Student: How does the starting antibody Fv sit on its target, a HEAT repeat domain-containing protein from Nostocales?

Target: MLQLAPTDSVAIVASFLFDPKEQICELAALTLGESRLEEAFDLLRNCWQQTRNVELRGTLLLAIGMLRQDKAIDYLISIVAQGKDIDAKDAIAALAIYREDRELWQRVDQASKQRANQ

Starting design: VH: QVQLQQSGPGLVKPSQTLSLTCGISGDSISPRFSAWNWLRQSPSRGLEWLGRTLYSRGWKNDYAVSMKSRITINPDTSRNQFSLQLNSVTPEDTAVYYCARYSPEFISGILVFSVVWGRGTLVTVSS VL: QSVLTQPPSASGTPGQRVTISCSGSSSNIGRQIVNWYQQVPGKPPKLLIYYDHLRSSGVSDRFSGSKSGTSASLAISGLQSEDEADYYCEADDLSDNTTVFGGGTKLTVL

The predicted pose of the binder on its target:
Amino acid sequence: MLQLAPTDSVAIVASFLFDPKEQICELAALTLGESRLEEAFDLLRNCWQQTRNVELRGTLLLAIGMLRQDKAIDYLISIVAQGKDIDAKDAIAALAIYREDRELWQRVDQASKQRANQ
Amino acid sequence: QVQLQQSGPGLVKPSQTLSLTCGISGDSISPRFSAWNWLRQSPSRGLEWLGRTLYSRGWKNDYAVSMKSRITINPDTSRNQFSLQLNSVTPEDTAVYYCARYSPEFISGILVFSVVWGRGTLVTVSS
Amino acid sequence: QSVLTQPPSASGTPGQRVTISCSGSSSNIGRQIVNWYQQVPGKPPKLLIYYDHLRSSGVSDRFSGSKSGTSASLAISGLQSEDEADYYCEADDLSDNTTVFGGGTKLTVL
């Protein structure tokens, strides 16, 4: 089971977001996402904006969704509406844990329709 | 307490397919980010990595360049095991074959890396 | 021919310090993590060092790893008779997304 201790542990785990091994980057991303810590959103988003690795980008969006934070959800929905096709697909996949939340999923559907009308 | 239990025939005829299975106890093959590896060892070639399978957002396989044309590694989540198939064997494929789990884990913010090995299976390729 | 180059043998007397080198390239050791394994005859390998310098659980602090450029080194201080074994270095290789091993070093304790 993945667990995070206090604030200094967050910074240590976040440093592995840029590890040479993709597997370790993905483990660090999911560890931060499962932590639901407030500072994890900025760390994950900043990494997502910097990396060109397609697989890691998808895992980072998944981790952002796992945070269950309003700003994280808003960010993912903005990607569904206005992001590149592959990023929008990955953002929808990251939001799937909220599929039973009717209000939230209506926002996802709206963002998807907005995309399709372009 | 993770243990790997290898099974498969110890004698294979040239041109046939070598098939080995590695059963997993004390853990599940499903946990992400463990890499499930096959390796082999002989006096003349030493320790060789053959390939691995791992799950992240889907199953991904990597194989040694020299083996890519002949090797298949398959996870089997329902039986909690993974397998090796090596086609068209020759006597040069005679070796002790190992399965191994390579596992990174964050424990209290500290990266811990572990490797668990099977006991090894001698496979002789001979007519 | 192994991708990573190790000396085929090394030796020392009890109490001495011995180093084992591992030489690779920019696509493996130069940009990837190095692990070290100990293998006692008749047994599978055992992880000693991971991430260039971190000791695996239960490994004595007499073992240390380091890396510089495209070369890595395993050092054993306070050599003991039970250190007599084969030692292998290992790294991923970015050029083909594989894992590569050194040829192994047989350590003899005199």

Tutor: All structures and binding effects here are computed, not measured. Numbering is sequential along each chain. In CDR-H3, heavy-chain Pro104, Phe106 and Leu111 cover a largely hydrophobic helical surface, with heavy-chain Phe33 alongside. Heavy-chain Arg57 pairs with target Asp90, while light-chain Tyr51 and Asp92 meet Asp19 and Lys21 in a target loop. Each mutant is compared with the parent, the best design so far.

Student: What does heavy-chain serine 108 to leucine do?

Tutor: The serine grazes target Gln3 and Ser9. The substitution is predicted to be deleterious. No reliable pose emerges, so the cause is unclear.

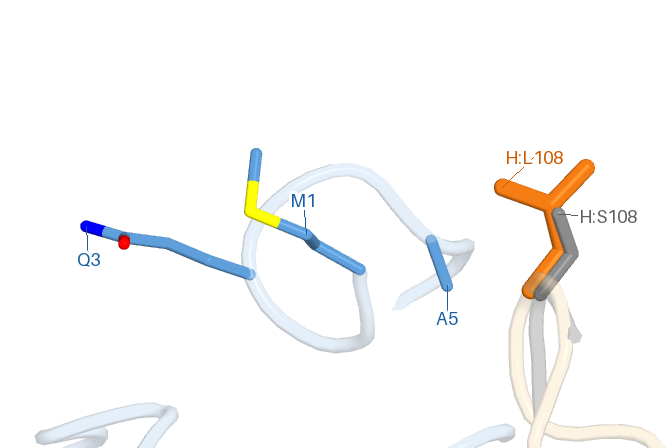
Heavy-chain serine 108 (old side chain, gray) to leucine (new, orange), with target Met1, Gln3 and Ala5 (blue). Only one of the repeated predictions is pictured each time, with dashes for its possible hydrogen bonds; some don't hold up in repeat predictions, and the text doesn't count them.

Student: And heavy-chain arginine 57 to phenylalanine, phenylalanine 106 to tyrosine and leucine 111 to glycine?

Tutor: Arg57 contacts target Gly58 and Asp90; Phe106 nestles among target Val13, Phe16, Leu27, Ala28 and Thr31; Leu111 touches target Phe16. This mutant is expected to be a far weaker binder and cannot be placed confidently. Lost charge pairing and disturbed hydrophobic packing could both contribute.

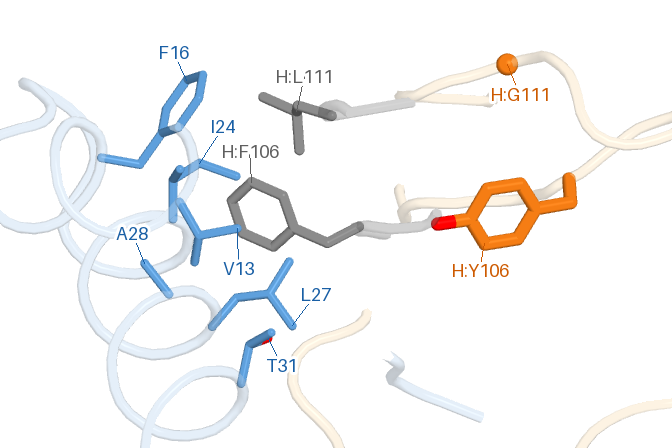
Heavy-chain phenylalanine 106 to tyrosine and leucine 111 to glycine, overlaid on the parent's pose, with target Val13, Phe16 and Leu27.

Student: What about light-chain arginine 31 to asparagine?

Tutor: This CDR-L1 arginine only brushes target Pro20. The mutant is far inferior by the score, with an uncertain pose. That faint contact doesn't explain it.

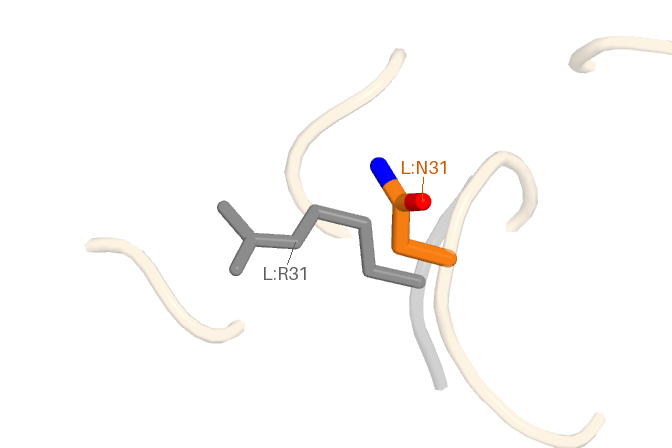
Light-chain arginine 31 to asparagine, with no target residue near enough to draw.

Student: Suppose heavy-chain serine 34 goes to glycine, arginine 57 to leucine and phenylalanine 106 to tyrosine?

Tutor: Ser34 skims target Gln23, Arg57 holds its salt bridge, and Phe106 occupies the hydrophobic patch. The combination is predicted to be very harmful, leaving no dependable pose. The patch may dislike tyrosine's hydroxyl, but that substitution isn't isolated.

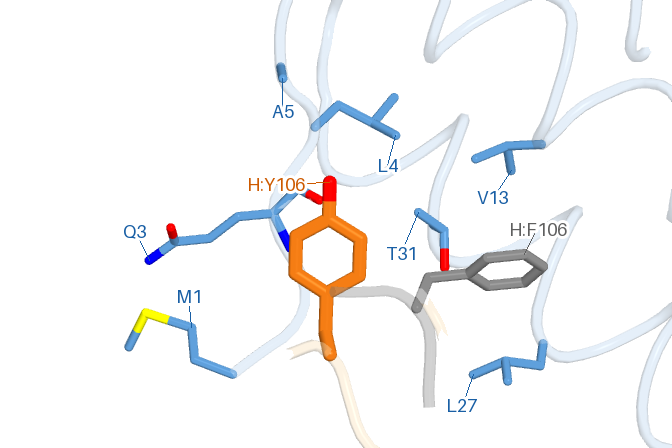
Heavy-chain phenylalanine 106 to tyrosine, overlaid on the parent's pose, with target Val13, Leu27 and Thr31.

Student: And light-chain isoleucine 33 to leucine?

Tutor: The isoleucine rests against target Lys21. A much weaker binder is expected, with no settled pose. Since these residues are isomers, the branching may matter.

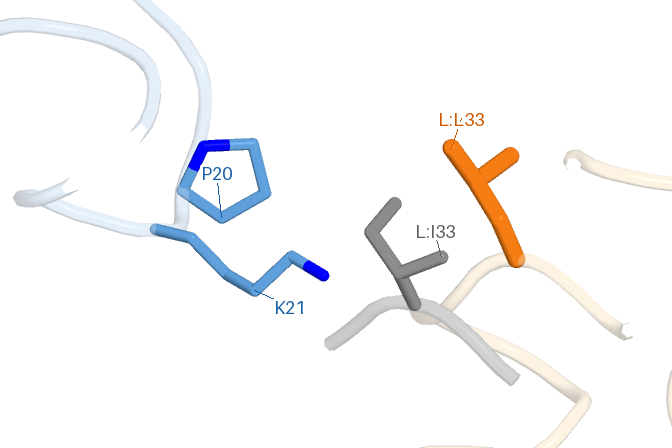
Light-chain isoleucine 33 to leucine, with target Pro20 and Lys21.

Student: How does heavy-chain proline 104 to tyrosine fare?

Tutor: The proline lies against target Gln23, Ile24 and Leu27. This mutant is far superior by the score and becomes the parent. Tyr104 covers target Lys21 and Ile24, its ring plausibly suiting their hydrocarbon portions. Elsewhere, heavy-chain Ser56 gains a hydrogen bond to target Glu26, and heavy-chain Lys60 a salt bridge to target Glu55, suggesting that the whole interface settles differently.

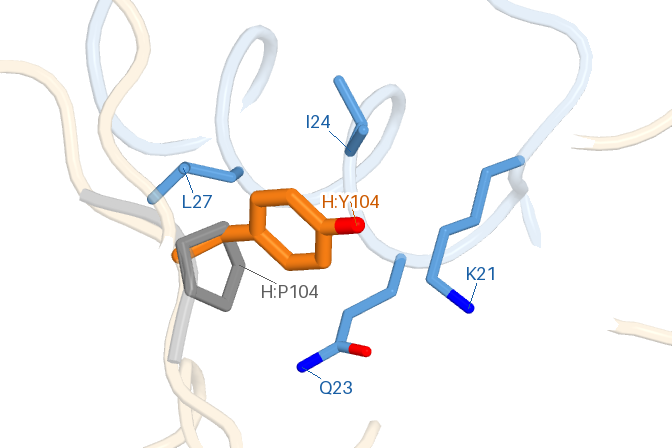
Heavy-chain proline 104 to tyrosine, with target Lys21, Gln23, Ile24 and Leu27.

Student: What about heavy-chain leucine 111 to glutamate?

Tutor: The leucine now touches target Phe16 and Ile24. Glutamate is predicted to be strongly deleterious. The pose is unresolved, but burying a charge against those nonpolar residues is probably costly.

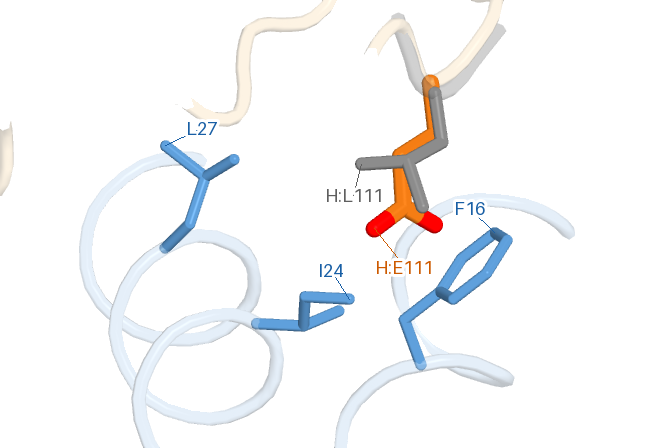
Heavy-chain leucine 111 to glutamate, overlaid on the parent's pose, with target Phe16, Ile24 and Leu27.

Student: And heavy-chain serine 56 to aspartate with light-chain arginine 31 to methionine?

Tutor: Ser56, in CDR-H2, hydrogen-bonds to target Glu26; Arg31 brushes target Pro20. The pair is predicted to be harmful. Asp56 puts a negative charge beside that glutamate, and Met31 finds no lasting contact. Heavy-chain Phe33 loses its backbone hydrogen bond to target Gln23, and heavy-chain Arg57 its bridge to target Asp90. Repulsion is plausible, though either substitution could be responsible.

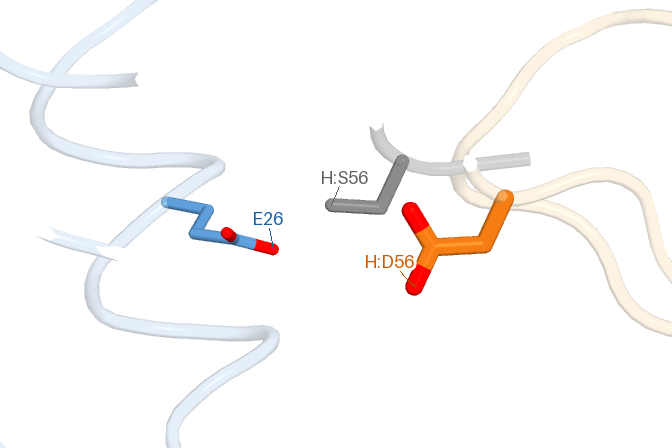
Heavy-chain serine 56 to aspartate, with target Glu26.

Student: What of light-chain arginine 31 to lysine?

Tutor: Again, the arginine just reaches target Pro20. Lysine is predicted to be neutral, so the parent stays. It keeps that glancing contact, and comparison with asparagine suggests that positive charge or length matters here.

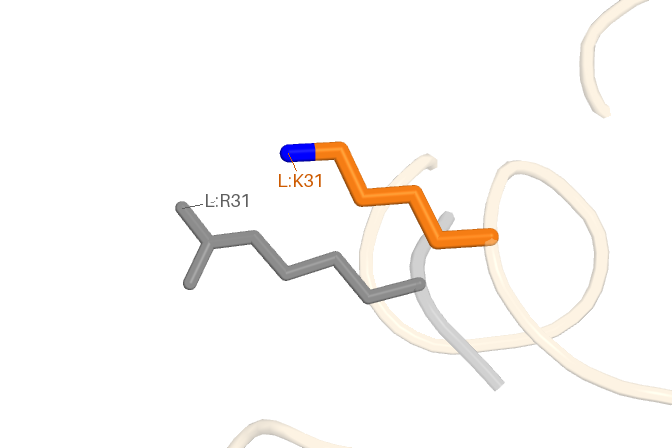
Light-chain arginine 31 to lysine, with no target residue near enough to draw.

Student: And heavy-chain serine 34 to asparagine with light-chain glutamine 32 to methionine?

Tutor: The serine skims target Gln23, the glutamine target Pro20. This mutant is expected to be a stronger binder, and both substitutions carry forward. Asn34 remains marginal, Met32 lies against target Pro20 and Lys21, and heavy-chain Lys60 adds a salt bridge to target Glu22. Methionine's flexible, nonpolar chain may suit that loop, but the credit can't be divided.

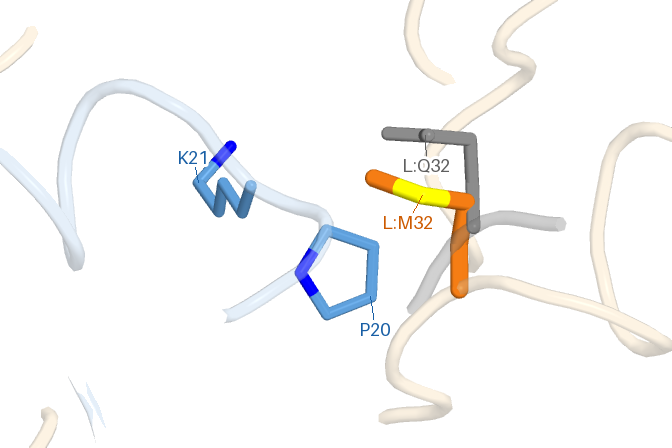
Light-chain glutamine 32 to methionine, with target Pro20 and Lys21.

Student: How about heavy-chain phenylalanine 33 to tyrosine and asparagine 34 to histidine, plus light-chain leucine 94 to alanine?

Tutor: Phe33, in CDR-H1, contacts target Gln23, Glu26, Leu27 and Leu30. Asn34 and Leu94 graze target Gln23 and Pro20, respectively. The set is predicted to be harmless but isn't kept. Tyr33 retains only Leu27 of those partners and hydrogen-bonds to target Glu34, perhaps an even trade. His34 stays marginal, and Ala94 has no stable contact.

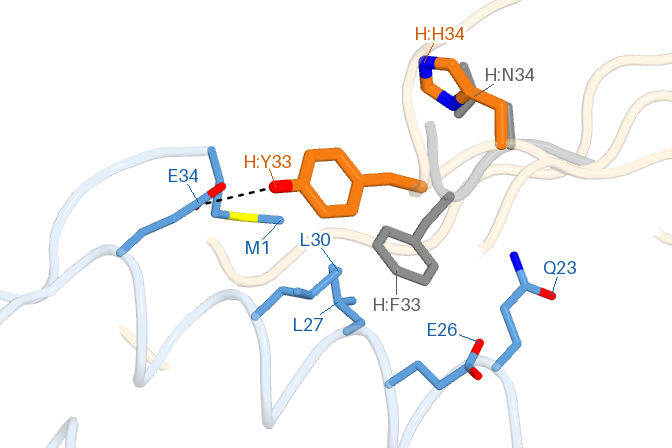
Heavy-chain phenylalanine 33 to tyrosine and asparagine 34 to histidine, with target Gln23, Leu27 and Glu34.

Student: And heavy-chain arginine 57 to tyrosine?

Tutor: The arginine now bridges to target Glu55 and Asp90 and touches Gly58 and Thr59. By the score the mutant is level with the parent, which stays. Tyr57 lies against target Glu22, Glu26 and Glu55 and hydrogen-bonds to Thr59, apparently offsetting the lost salt bridges.

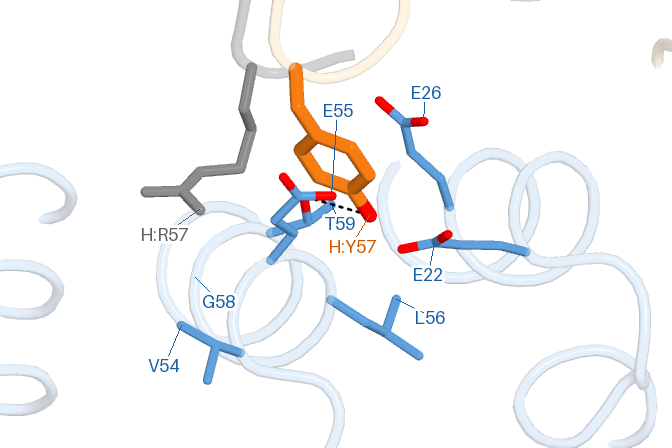
Heavy-chain arginine 57 to tyrosine, with target Glu22, Glu26, Glu55 and Thr59.

Student: What about heavy-chain lysine 60 to arginine, phenylalanine 106 to asparagine and leucine 111 to phenylalanine?

Tutor: Lys60 pairs with target Glu22 and Glu55; the other two cover the patch around target Phe16. A far weaker binder is expected, without a trustworthy pose. Small, polar asparagine probably suits that patch poorly, though the other substitutions may contribute.

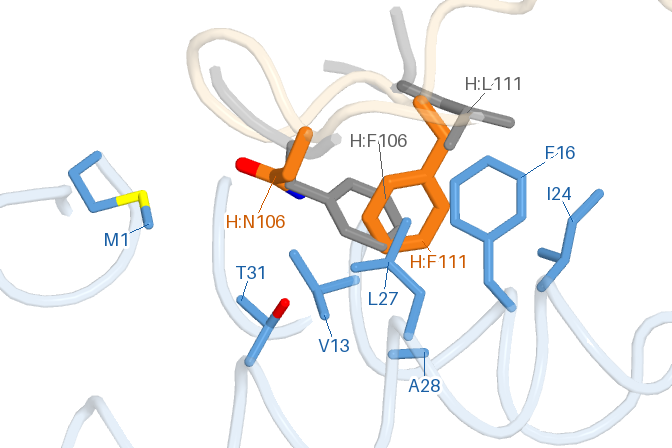
Heavy-chain phenylalanine 106 to asparagine and leucine 111 to phenylalanine, with target Phe16, Ile24 and Leu27.

Student: And heavy-chain proline 31 to lysine, alanine 35 to aspartate and glycine 58 to tyrosine?

Tutor: Ala35 grazes target Gln23; the others have no consistent contact. The trio is predicted to be beneficial and gives the new parent. Asp35 hydrogen-bonds to target Gln23, Tyr58 leans on and hydrogen-bonds to target Glu55, and Lys31 has no steady partner. Heavy-chain Arg32 gains a salt bridge to target Glu26 and a hydrogen bond to Thr59. These gains seemingly outweigh the hydrogen bonds lost by heavy-chain Phe33 and Ser56, though no single substitution can be credited.

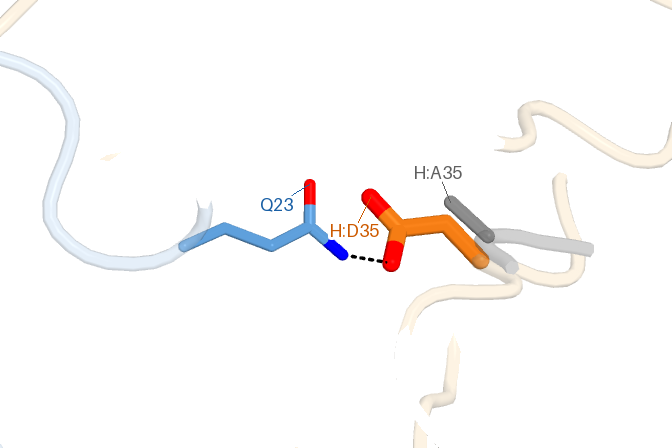
Heavy-chain alanine 35 to aspartate, with target Gln23.

Student: What do heavy-chain serine 108 to glutamine and serine 114 to glutamate do?

Tutor: Ser108 brushes target Leu4 and Ser9; Ser114 has no regular partner. They are predicted to be neutral together and aren't retained. Gln108 skims target Leu2 and Ser9, Glu114 stays unengaged, and heavy-chain Leu111 slips off target Ile24. Both sites seem peripheral, although leucine at 108 argues for caution.

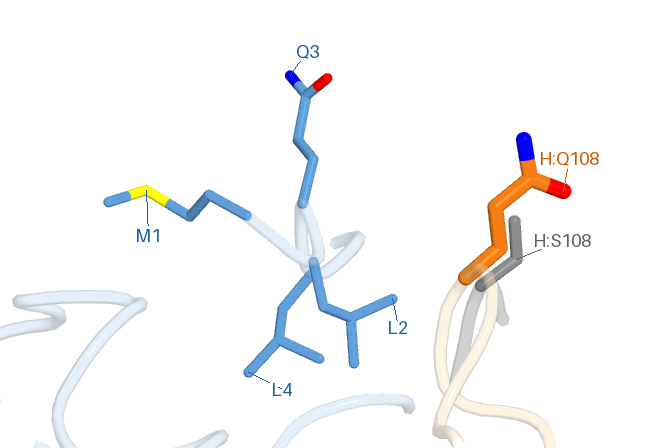
Heavy-chain serine 108 to glutamine, with target Met1 through Leu4.

Student: And heavy-chain arginine 57 to histidine and tyrosine 58 to phenylalanine, with light-chain tyrosine 51 to isoleucine?

Tutor: Arg57 pairs with target Asp90, and Tyr58 bonds to target Glu55. Tyr51, in CDR-L2, hydrogen-bonds to target Asp19 and touches Phe16 and Ile24. The mutant is inferior by the score. His57 hydrogen-bonds to target Glu26, Thr59 and the Glu55 backbone, but Phe58 keeps only packing, Ile51 disengages, and heavy-chain Arg32 and Lys60 lose contacts. Removing the two tyrosines may cost more than histidine recovers.

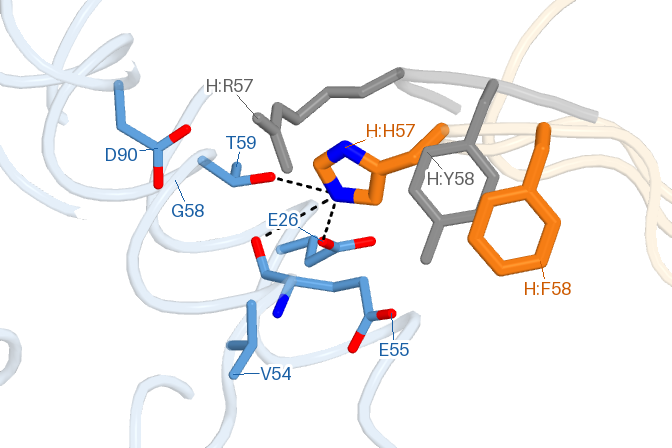
Heavy-chain arginine 57 to histidine and tyrosine 58 to phenylalanine, with target Glu26, Glu55, Thr59 and Asp90.

Student: What about heavy-chain tyrosine 58 to aspartate and tyrosine 104 to asparagine?

Tutor: Tyr58 engages target Glu55, and Tyr104 covers target Lys21 and Ile24. Together the substitutions are predicted to be harmful. Asp58 loses contact, possibly repelled by the glutamate. Asn104 keeps target Ile24 and hydrogen-bonds to Gln23, but both it and light-chain Ile33 miss target Lys21. Reduced aromatic packing is a likely contributor.

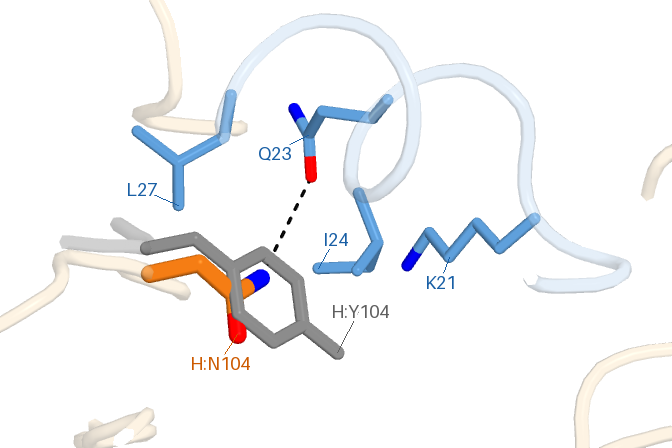
Heavy-chain tyrosine 104 to asparagine, with target Lys21, Gln23 and Ile24.

Student: Which design comes out best?

Tutor: The current parent, far superior to the start by the score. It acquires heavy-chain Lys31, Asn34, Asp35, Tyr58 and Tyr104, plus light-chain Met32. Its interface is confidently predicted, though heavy-chain Arg52 sits near the like-charged target Lys21.

Final design: VH: QVQLQQSGPGLVKPSQTLSLTCGISGDSISKRFNDWNWLRQSPSRGLEWLGRTLYSRYWKNDYAVSMKSRITINPDTSRNQFSLQLNSVTPEDTAVYYCARYSYEFISGILVFSVVWGRGTLVTVSS VL: QSVLTQPPSASGTPGQRVTISCSGSSSNIGRMIVNWYQQVPGKPPKLLIYYDHLRSSGVSDRFSGSKSGTSASLAISGLQSEDEADYYCEADDLSDNTTVFGGGTKLTVL

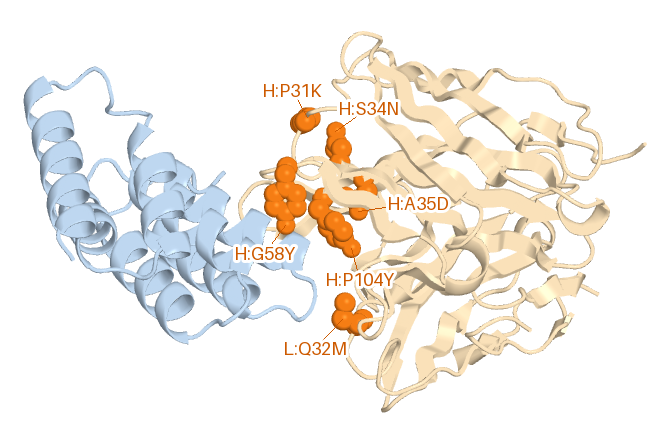
The final complex, with the target pale blue, the binder pale orange and substituted side chains as orange spheres.

Student: So what does this target want from a binder?

Tutor: The predictions favor a hydrophobic center: heavy-chain Phe106 and Leu111 around target Phe16, and heavy-chain Tyr104 over target Lys21 and Ile24. At the target loop, they favor light-chain Met32 and Ile33 for packing, Tyr51 for hydrogen bonding and Asp92 for charge pairing. Target Glu22, Glu26 and Glu55 suit positive or hydrogen-donating partners such as heavy-chain Arg32, Tyr58 and Lys60, while heavy-chain Asp35 complements target Gln23. Heavy-chain 33 appears to accept phenylalanine or tyrosine, and 57 arginine or tyrosine.

They disfavor acids at heavy-chain 56, 58 and 111, polar groups at 106 and leucine at 108, along with leucine at light-chain 33 and loss of the long, positive side chain at light-chain 31. Preferences drawn from combined substitutions are the least certain.